# Side-chain changes in a minibinder against a DUF7668 protein

The target is a DUF7668 domain-containing protein from Bacillota, and the sequence used may be one domain of it.

Target sequence: MVYAEKGKEQESFIAFIEHALGILSAENYSSFLAQFDSSRLSEQDLILALRYLDETRPVLKVDNPVLVTNRYQEECLAPFSDGGGFYLDYDLTTNGVGNDLTIQVEFLKEGDGYRVILEDLHTL

Starting minibinder, 82 residues: MEELHEELKRRFGALDVRHQISLVGRHIFAVRGPEQSAFLIADPDRGRYHVTDETPEGKKRFRLSREEAIALFMRLLREIAQ

The two are predicted to dock like this:
Amino acid sequence: MVYAEKGKEQESFIAFIEHALGILSAENYSSFLAQFDSSRLSEQDLILALRYLDETRPVLKVDNPVLVTNRYQEECLAPFSDGGGFYLDYDLTTNGVGNDLTIQVEFLKEGDGYRVILEDLHTL
Amino acid sequence: MEELHEELKRRFGALDVRHQISLVGRHIFAVRGPEQSAFLIADPDRGRYHVTDETPEGKKRFRLSREEAIALFMRLLREIAQ
Repeated sequence: MVYAEKGKEQESFIAFIEHALGILSAENYSSFLAQFDSSRLSEQDLILALRYLDETRPVLKVDNPVLVTNRYQEECLAPFSDGGGFYLDYDLTTNGVGNDLTIQVEFLKEGDGYRVILEDLHTL
Repeated sequence: MEELHEELKRRFGALDVRHQISLVGRHIFAVRGPEQSAFLIADPDRGRYHVTDETPEGKKRFRLSREEAIALFMRLLREIAQ
């Protein structure tokens, strides 16, 4: 669950994902997945995505986005048209350079907060 | 979805139409041009479809029905091909 003040949803959602990506940057995959209320990716899926879907490649170490400039753009967070929540595409970096991976997250309104779902980690 | 990919390649032979299946089974079609990129993301298991129109001004994402998403994507491909 993520709780956000009305009108400050963007700040809260970006703070959430950047915190979670800080955990991912430390290569703590189980703790990263535990930040979400649910995930369409298993830990094995997450690790395979970080190998660019190639088991022979090393696992990519991603940056902690708090420590890297220019990672977030406001256009990457958008509301669902039905008012049921928000979706987020967050581009990842390695050594300060875009690594062509994007994490996709949904924030679904539930009670006084938002249910957070890890939707995908993919290239493009 | 492979039939759609072949149809898109046939119609838009001058464009490099990429097709990828994500680990969660989403079909991603991508065309990158010099001034505009377009993406069709199809999640048939959940019945969710969206199109992303990416320009220097930013990204716009449209959540649509299957038929509407394909039609918009093709319109964007025609714009990129011009």

The site spans target strands bearing Tyr87, Gln104, His122 and the acidic Asp89, Glu106 and Asp120. Beside them lie the positively charged Arg40, a largely nonpolar patch around Leu48, Ala49 and Leu53, and the target's final residues, Thr123 and Leu124. The binder meets this surface with its strands and loops.

All structures and binding outcomes described here are computed, not measured. Each mutant is compared with the parent sequence, meaning the best design so far.

## 1. Leu23→Met + Ile28→Leu

This mutant is predicted to keep the affinity of the starting design. In a binder loop, Met23 trades contact with target Leu48 for target Leu41, while Leu28 rests against target His122 and Leu124 as isoleucine did. Similar nonpolar side chains appear to do similar work here, and neither mutation is carried forward.

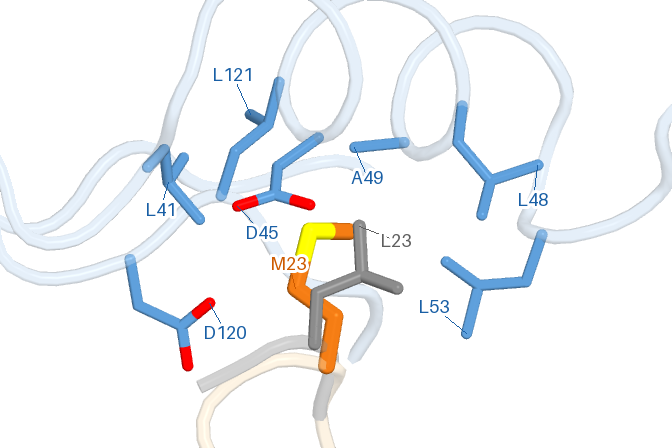
Leu23→Met near target Leu41, Asp45, Leu48, Ala49 and Leu53, with the old side chain gray, the new one orange and target residues blue. Dashes in these pictures mark polar contacts in a single prediction; the discussion ignores those that don't recur across predictions.

## 2. Ser22→Thr + Ala30→Glu

Computed binding for this pair is essentially unaltered. Thr22 preserves serine's hydrogen bond to target Asp120 and, with an extra methyl group, also touches His122. Glu30 gives up alanine's contact with target Leu124. The effects may cancel or may both be small, and the parent sequence stays.

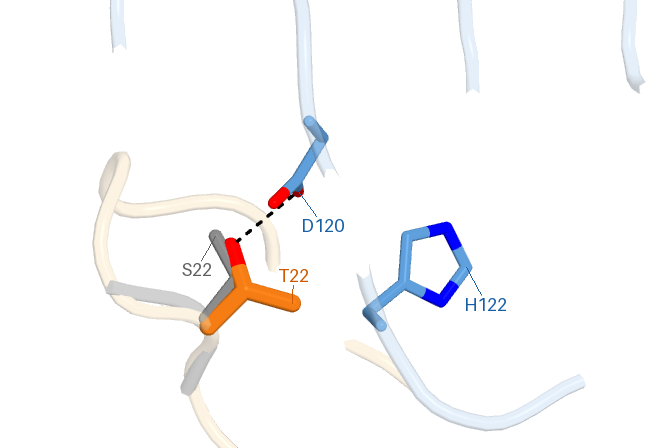
Ser22→Thr beside target Asp120 and His122.

## 3. Arg46→Gly + Gly58→Tyr

What these mutations do, basically, is leave predicted binding as it was. Gly46 removes a loop arginine that lay against the like-charged target Arg40, and Tyr58 reaches target Glu75, where glycine had no lasting contact. The binder also shifts, bringing its Arg48 near both Glu119 and Arg40 of the target, so new attraction comes with new repulsion. Neither mutation is kept.

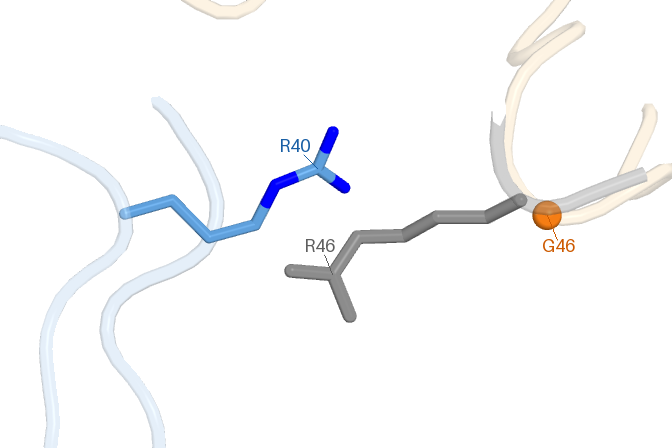
Arg46→Gly beside target Arg40.

## 4. Val24→His + Arg61→Asn

This mutant is expected to lose affinity. In the parent sequence, loop residue Val24 fits against target Arg40, Leu41 and Asp120, while Arg61 forms a salt bridge with target Asp89. Histidine is bulkier than valine and asparagine lacks arginine's charge, so either could be responsible. The mutant has no reliably modelled position on the target and is set aside.

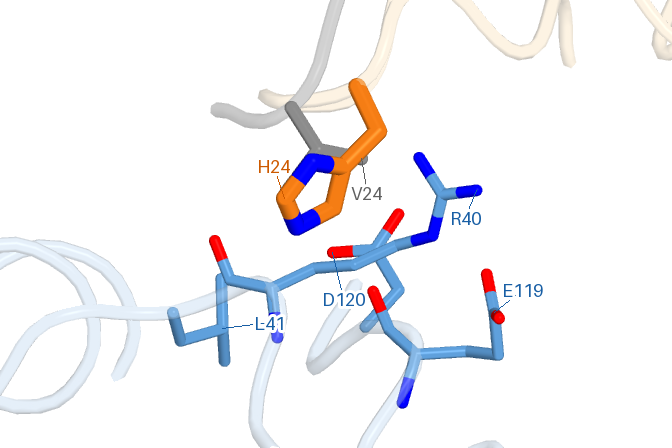
Val24→His among target Arg40, Leu41, Glu119 and Asp120.

## 5. Leu23→Arg + Arg26→Thr

The computed result is about the same binding. Arg23 exchanges leucine's contacts with target Ala49 and Leu53 for a salt bridge to Asp45. Thr26 removes a positive charge near target Arg40, but loses the bond to Gln104 and holds Asp120 by a hydrogen bond instead of a salt bridge. Gains plausibly offset losses, and the parent sequence stands.

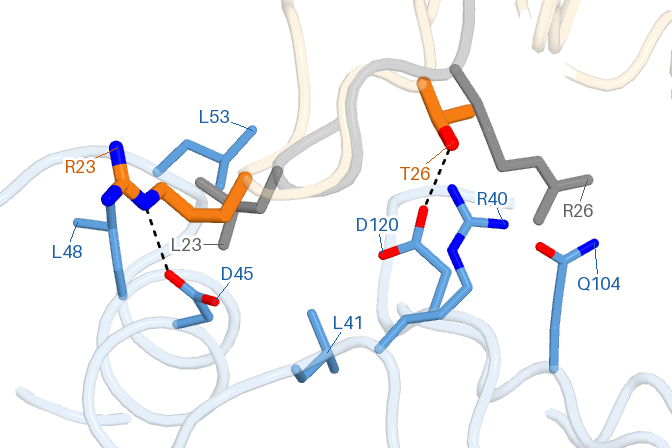
Leu23→Arg + Arg26→Thr with target Arg40, Asp45, Leu48, Gln104 and Asp120.

## 6. Arg75→Glu

This charge reversal basically leaves predicted binding where it was. Position 75 lies on the binder's second helix, where neither side chain makes steady contact with the target, which probably explains the indifference. The mutation is not kept.

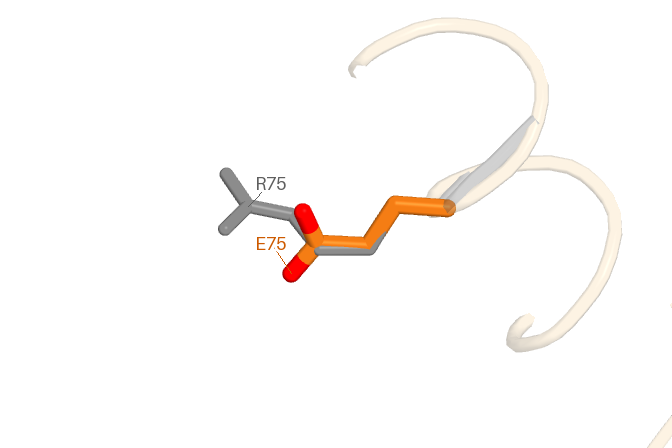
Arg75→Glu, with the old binder overlaid on the new pose and no target residue near enough to draw.

## 7. Leu23→Phe

The Phe23 mutant is predicted to lose affinity. Leucine nestles against target Asp45, Leu48, Ala49 and Leu53, whereas phenylalanine yields no dependable bound arrangement. Since methionine and arginine are tolerated here in paired mutations, the patch may accept flexible chains more readily than a broad, rigid ring. Leu23 stays.

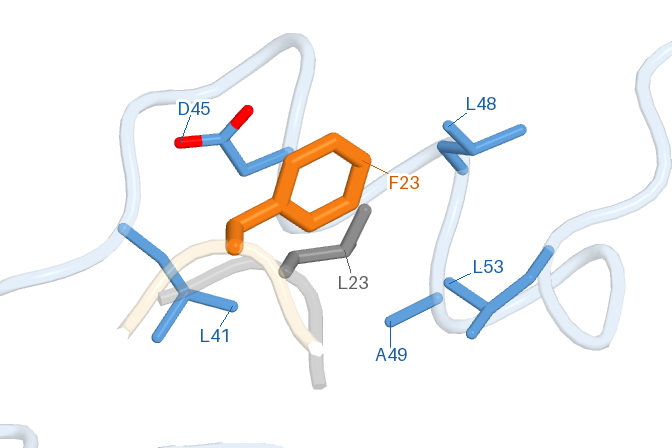
Leu23→Phe near target Leu41, Asp45, Leu48, Ala49 and Leu53.

## 8. Gln20→Tyr + Arg63→Lys

Binding is computed to be roughly unchanged. Glutamine at position 20 hydrogen-bonds to target Thr123, and tyrosine leans on that residue and bonds to its backbone. Lys63 retains arginine's contact with target Tyr87 but loses Phe80. These look like even exchanges, and neither is adopted.

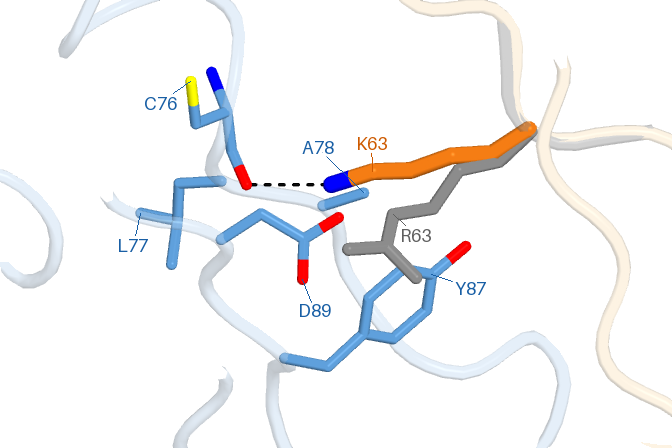
Arg63→Lys near target Cys76, Ala78, Tyr87 and Asp89, with the old binder overlaid on the new pose.

## 9. Arg26→Val + Asp43→Thr + Arg46→Ala

What this trio does is reduce predicted binding. Valine cannot reproduce Arg26's polar bonds to target Gln104 and Asp120, threonine lacks the charge that paired Asp43 with target Arg40, and alanine trims away most of Arg46, which also touched Arg40. Lost polar pairing is a plausible cause, but the modelled complex is too uncertain to show it. The parent sequence is retained.

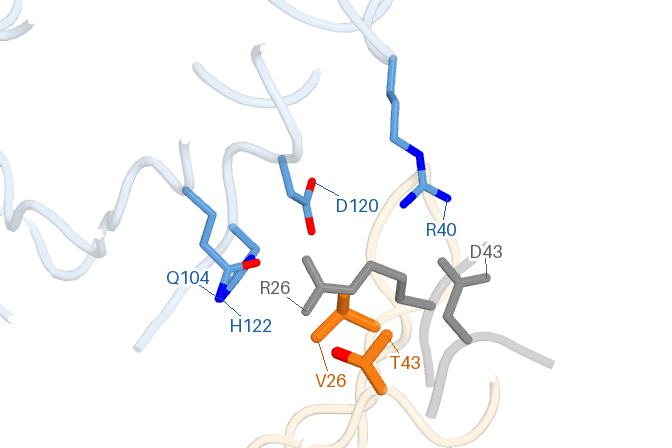
Arg26→Val + Asp43→Thr with target Arg40, Gln104, Asp120 and His122.

## 10. Val24→Leu

The Leu24 mutant is expected to lose affinity. Valine sits against target Arg40, Leu41 and Asp120, with a backbone hydrogen bond to Arg40, while leucine leaves the binder's placement unresolved. Together with the histidine mutant, this suggests little room for anything larger than valine, which stays.

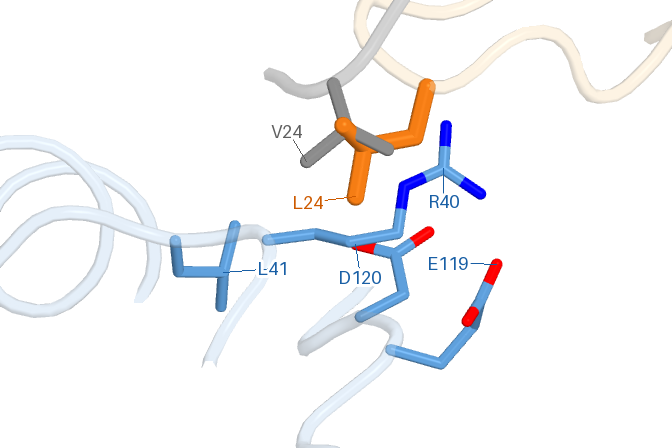
Val24→Leu among target Arg40, Leu41, Glu119 and Asp120.

## 11. Arg32→Lys + Arg48→Met

Computed for this pair: essentially unaltered binding. Binder position 32 only grazes target Leu124 with either side chain. Met48 forfeits arginine's salt bridge to target Glu106, suggesting that this bridge adds little here. Neither mutation is carried forward.

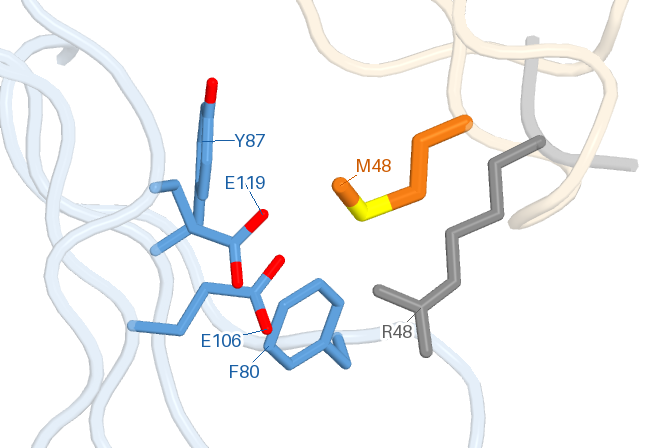
Arg48→Met near target Phe80, Tyr87, Glu106 and Glu119.

## 12. Arg26→Gln + Arg63→Tyr

This mutant is predicted to gain a great deal of affinity. On the second strand, Gln26 hydrogen-bonds to target Gln104 and Asp120, keeping arginine's partners without placing a positive charge beside Arg40. On the fifth, Tyr63 maintains contact with target Tyr87, lets go of Phe80 and adds a hydrogen bond to Asp89. Binder Arg32 also engages target Asp100 and the Leu124 backbone.

Relieved repulsion and a ring that can both pack and hydrogen-bond may each contribute, but their shares cannot be separated. Both mutations enter the parent sequence.

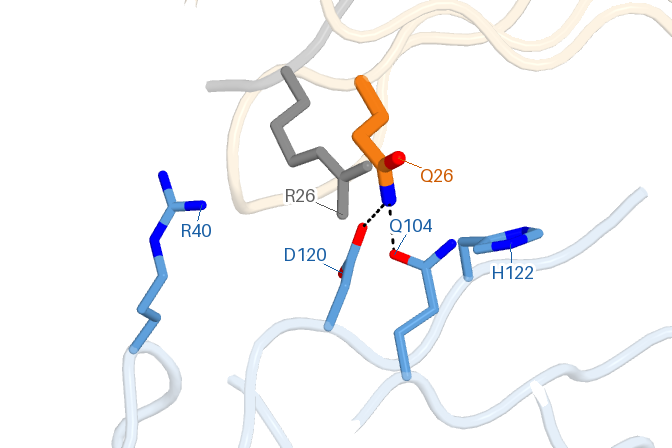
Arg26→Gln with target Arg40, Gln104, Asp120 and His122.

## 13. Ile41→Leu + His50→Gln

What this pair does, basically, is boost predicted binding. The old side chains, on the third and fourth strands, only brush the target. Now binder Leu41 settles against target His122, and Gln50 hydrogen-bonds to target Asp89. These firmer contacts apparently outweigh losses elsewhere, such as that between binder Ile28 and target Leu124. Both mutations are kept.

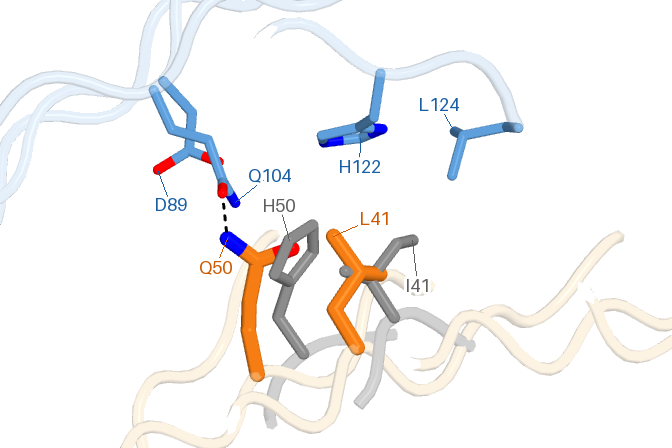
Ile41→Leu + His50→Gln with target Asp89, Gln104, His122 and Leu124.

## 14. Gln20→Lys

Computed for Lys20: tighter binding to the target. On the first strand, lysine preserves glutamine's hydrogen bond to target Thr123, adds bonds to the backbone of Thr123 and Leu124, and lies against Leu124. A long side chain ending in a charged amine probably suits the oxygen atoms at this chain end. The gain belongs to this mutation alone, and it joins the parent sequence.

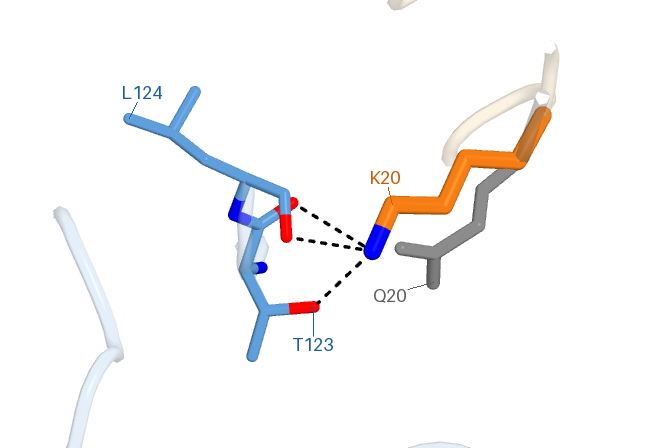
Gln20→Lys beside target Thr123 and Leu124.

## 15. Ser22→Thr + Arg46→Glu + Thr52→Val

Together, these mutations boost modelled binding. Thr22 keeps the hydrogen bond to target Asp120 and adds packing against it and His122. Val52 presses on target Leu124, which threonine only skimmed. Glu46 puts a negative charge in place of a positive one beside target Arg40, though it sacrifices salt bridges to Glu106 and Glu119 and sits near the latter's like charge.

All three are carried forward, with no individual credit. Thr22, for instance, also appears in the neutral mutant 2.

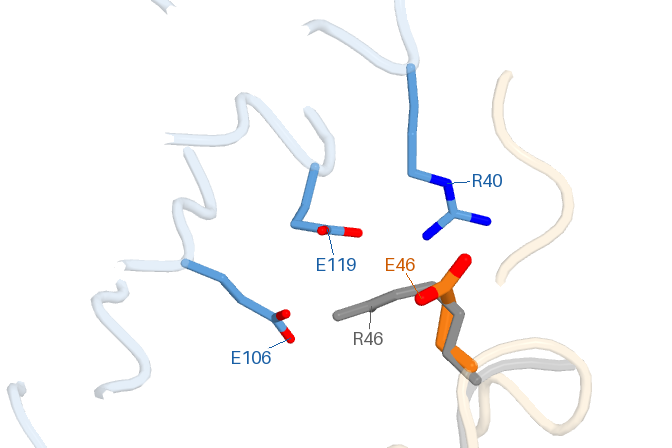
Arg46→Glu with target Arg40, Glu106 and Glu119.

## 16. Lys20→His + Lys59→Val

This mutant is expected to lose affinity. His20 retains only the bond to the target's Thr123 backbone. On the fifth strand, Val59 loses lysine's salt bridge to target Asp91, its packing against Leu124 and a backbone hydrogen bond with Glu74. Lost reach or charge at either position could explain the result, and both lysines stay.

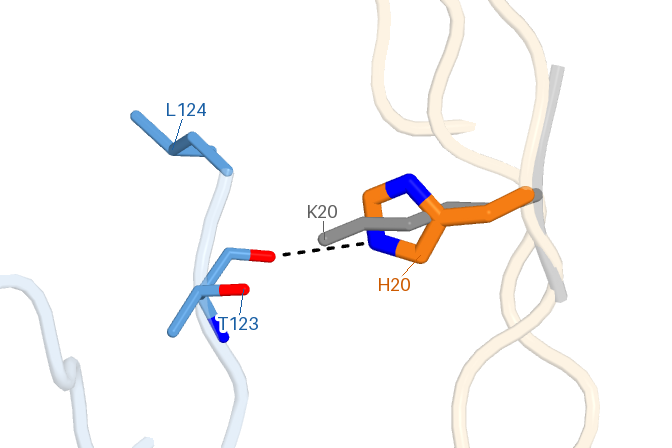
Lys20→His beside target Thr123 and Leu124.

## 17. Arg32→Phe + Lys59→Arg

Computed binding remains about the same. Phe32 drops arginine's hydrogen bond to the target's Leu124 backbone. Arg59 loses the bond to target Glu74 but preserves the Asp91 salt bridge and Leu124 contact, suggesting that either long, positive side chain can serve. The parent sequence is unchanged.

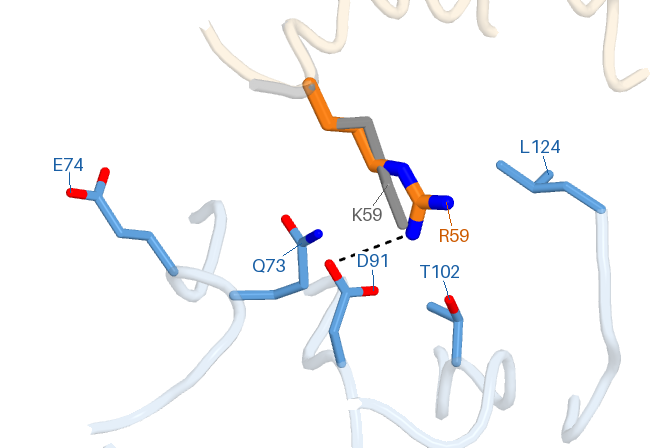
Lys59→Arg near target Glu74, Asp91, Thr102 and Leu124.

## 18. Gln26→Lys + Tyr63→Arg

What this pair does is sharply reduce predicted binding. Lys26 still bonds to target Gln104 and gains a salt bridge to Glu119, but loses Asp120 and returns positive charge to the vicinity of Arg40. Arg63 forms a salt bridge with target Asp89, yet gives up the packing and backbone hydrogen bond that tyrosine makes with Cys76 in the parent sequence.

New salt bridges apparently do not make up for the fit of the neutral residues. Again these positions change together, so neither takes sole blame, and Gln26 and Tyr63 remain.

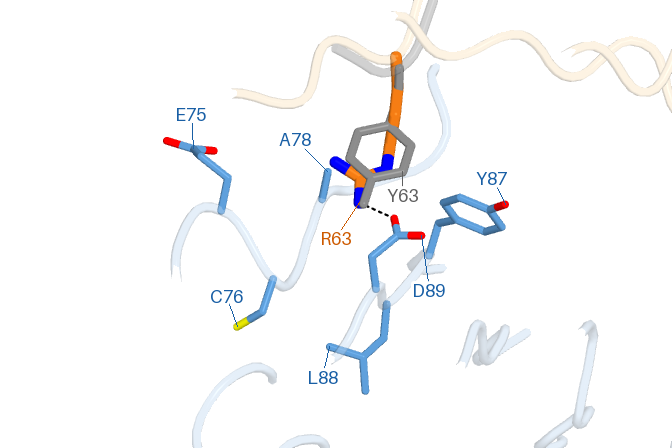
Tyr63→Arg near target Cys76, Ala78, Tyr87 and Asp89.

## 19. Arg32→Tyr + Leu41→Tyr

This mutant is predicted to suffer a large loss of affinity. Tyr32 bonds to the target's Leu124 backbone as arginine did, and Tyr41 keeps leucine's contact with target Leu124 while adding His122. Elsewhere, binder Arg48 loses target Glu119, and binder Val52 loses target Leu124. Crowding by the rings is possible, but the contacts do not explain so large a drop. Neither mutation is kept.

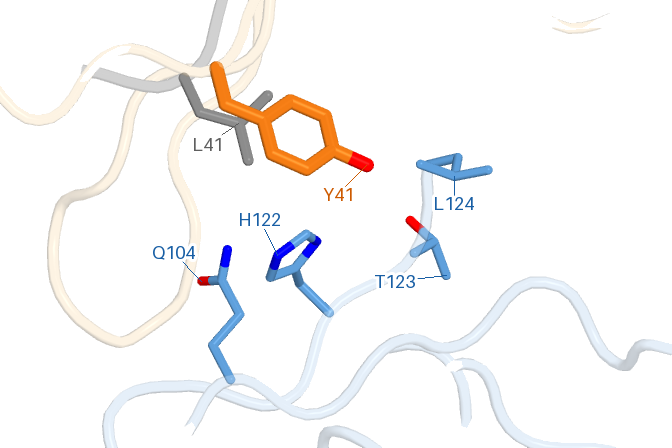
Binder Leu41→Tyr with target Gln104, His122, Thr123 and Leu124.

## The final design

The best design is mutant 15, predicted to bind far better than the start. It carries Gln20→Lys + Ser22→Thr + Arg26→Gln + Ile41→Leu + Arg46→Glu + His50→Gln + Thr52→Val + Arg63→Tyr.

Final sequence: MEELHEELKRRFGALDVRHKITLVGQHIFAVRGPEQSAFLLADPDEGRYQVVDETPEGKKRFYLSREEAIALFMRLLREIAQ

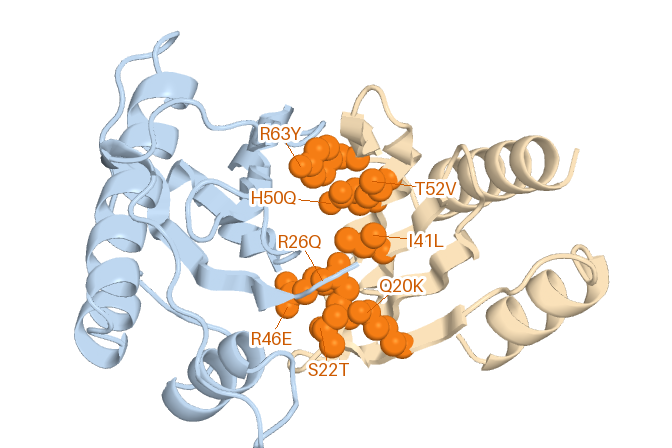
The final complex, with the target pale blue, the binder pale orange and side chains that differ from the start as orange spheres.

## What this target wants from a binder

The predictions most strongly favor glutamine at binder position 26 together with tyrosine at 63. The first offers neutral hydrogen bonding to target Gln104 and Asp120, and the second lays a ring against target Cys76, Ala78 and Tyr87 while bonding to Asp89. The target's acidic Asp89 and Asp91 are also met by binder Gln50 and by long, positive side chains at 59 and 61.

Around the target's chain end, the predictions favor lysine at binder position 20 for backbone hydrogen bonds. Binder Thr22, Ile28, Phe39, Leu41 and Val52 supply the packing against target His122 and Leu124. In the binder's loop, position 24 is best left as a compact valine, and 23 as leucine or another flexible chain.

The predictions disfavor phenylalanine at 23 and larger residues at 24. From combined mutations, they also warn against positive charges at both 26 and 63, tyrosines at both 32 and 41, shortening both lysines at 20 and 59, and stripping the charged side chains from 26, 43 and 46 at once in favor of small ones.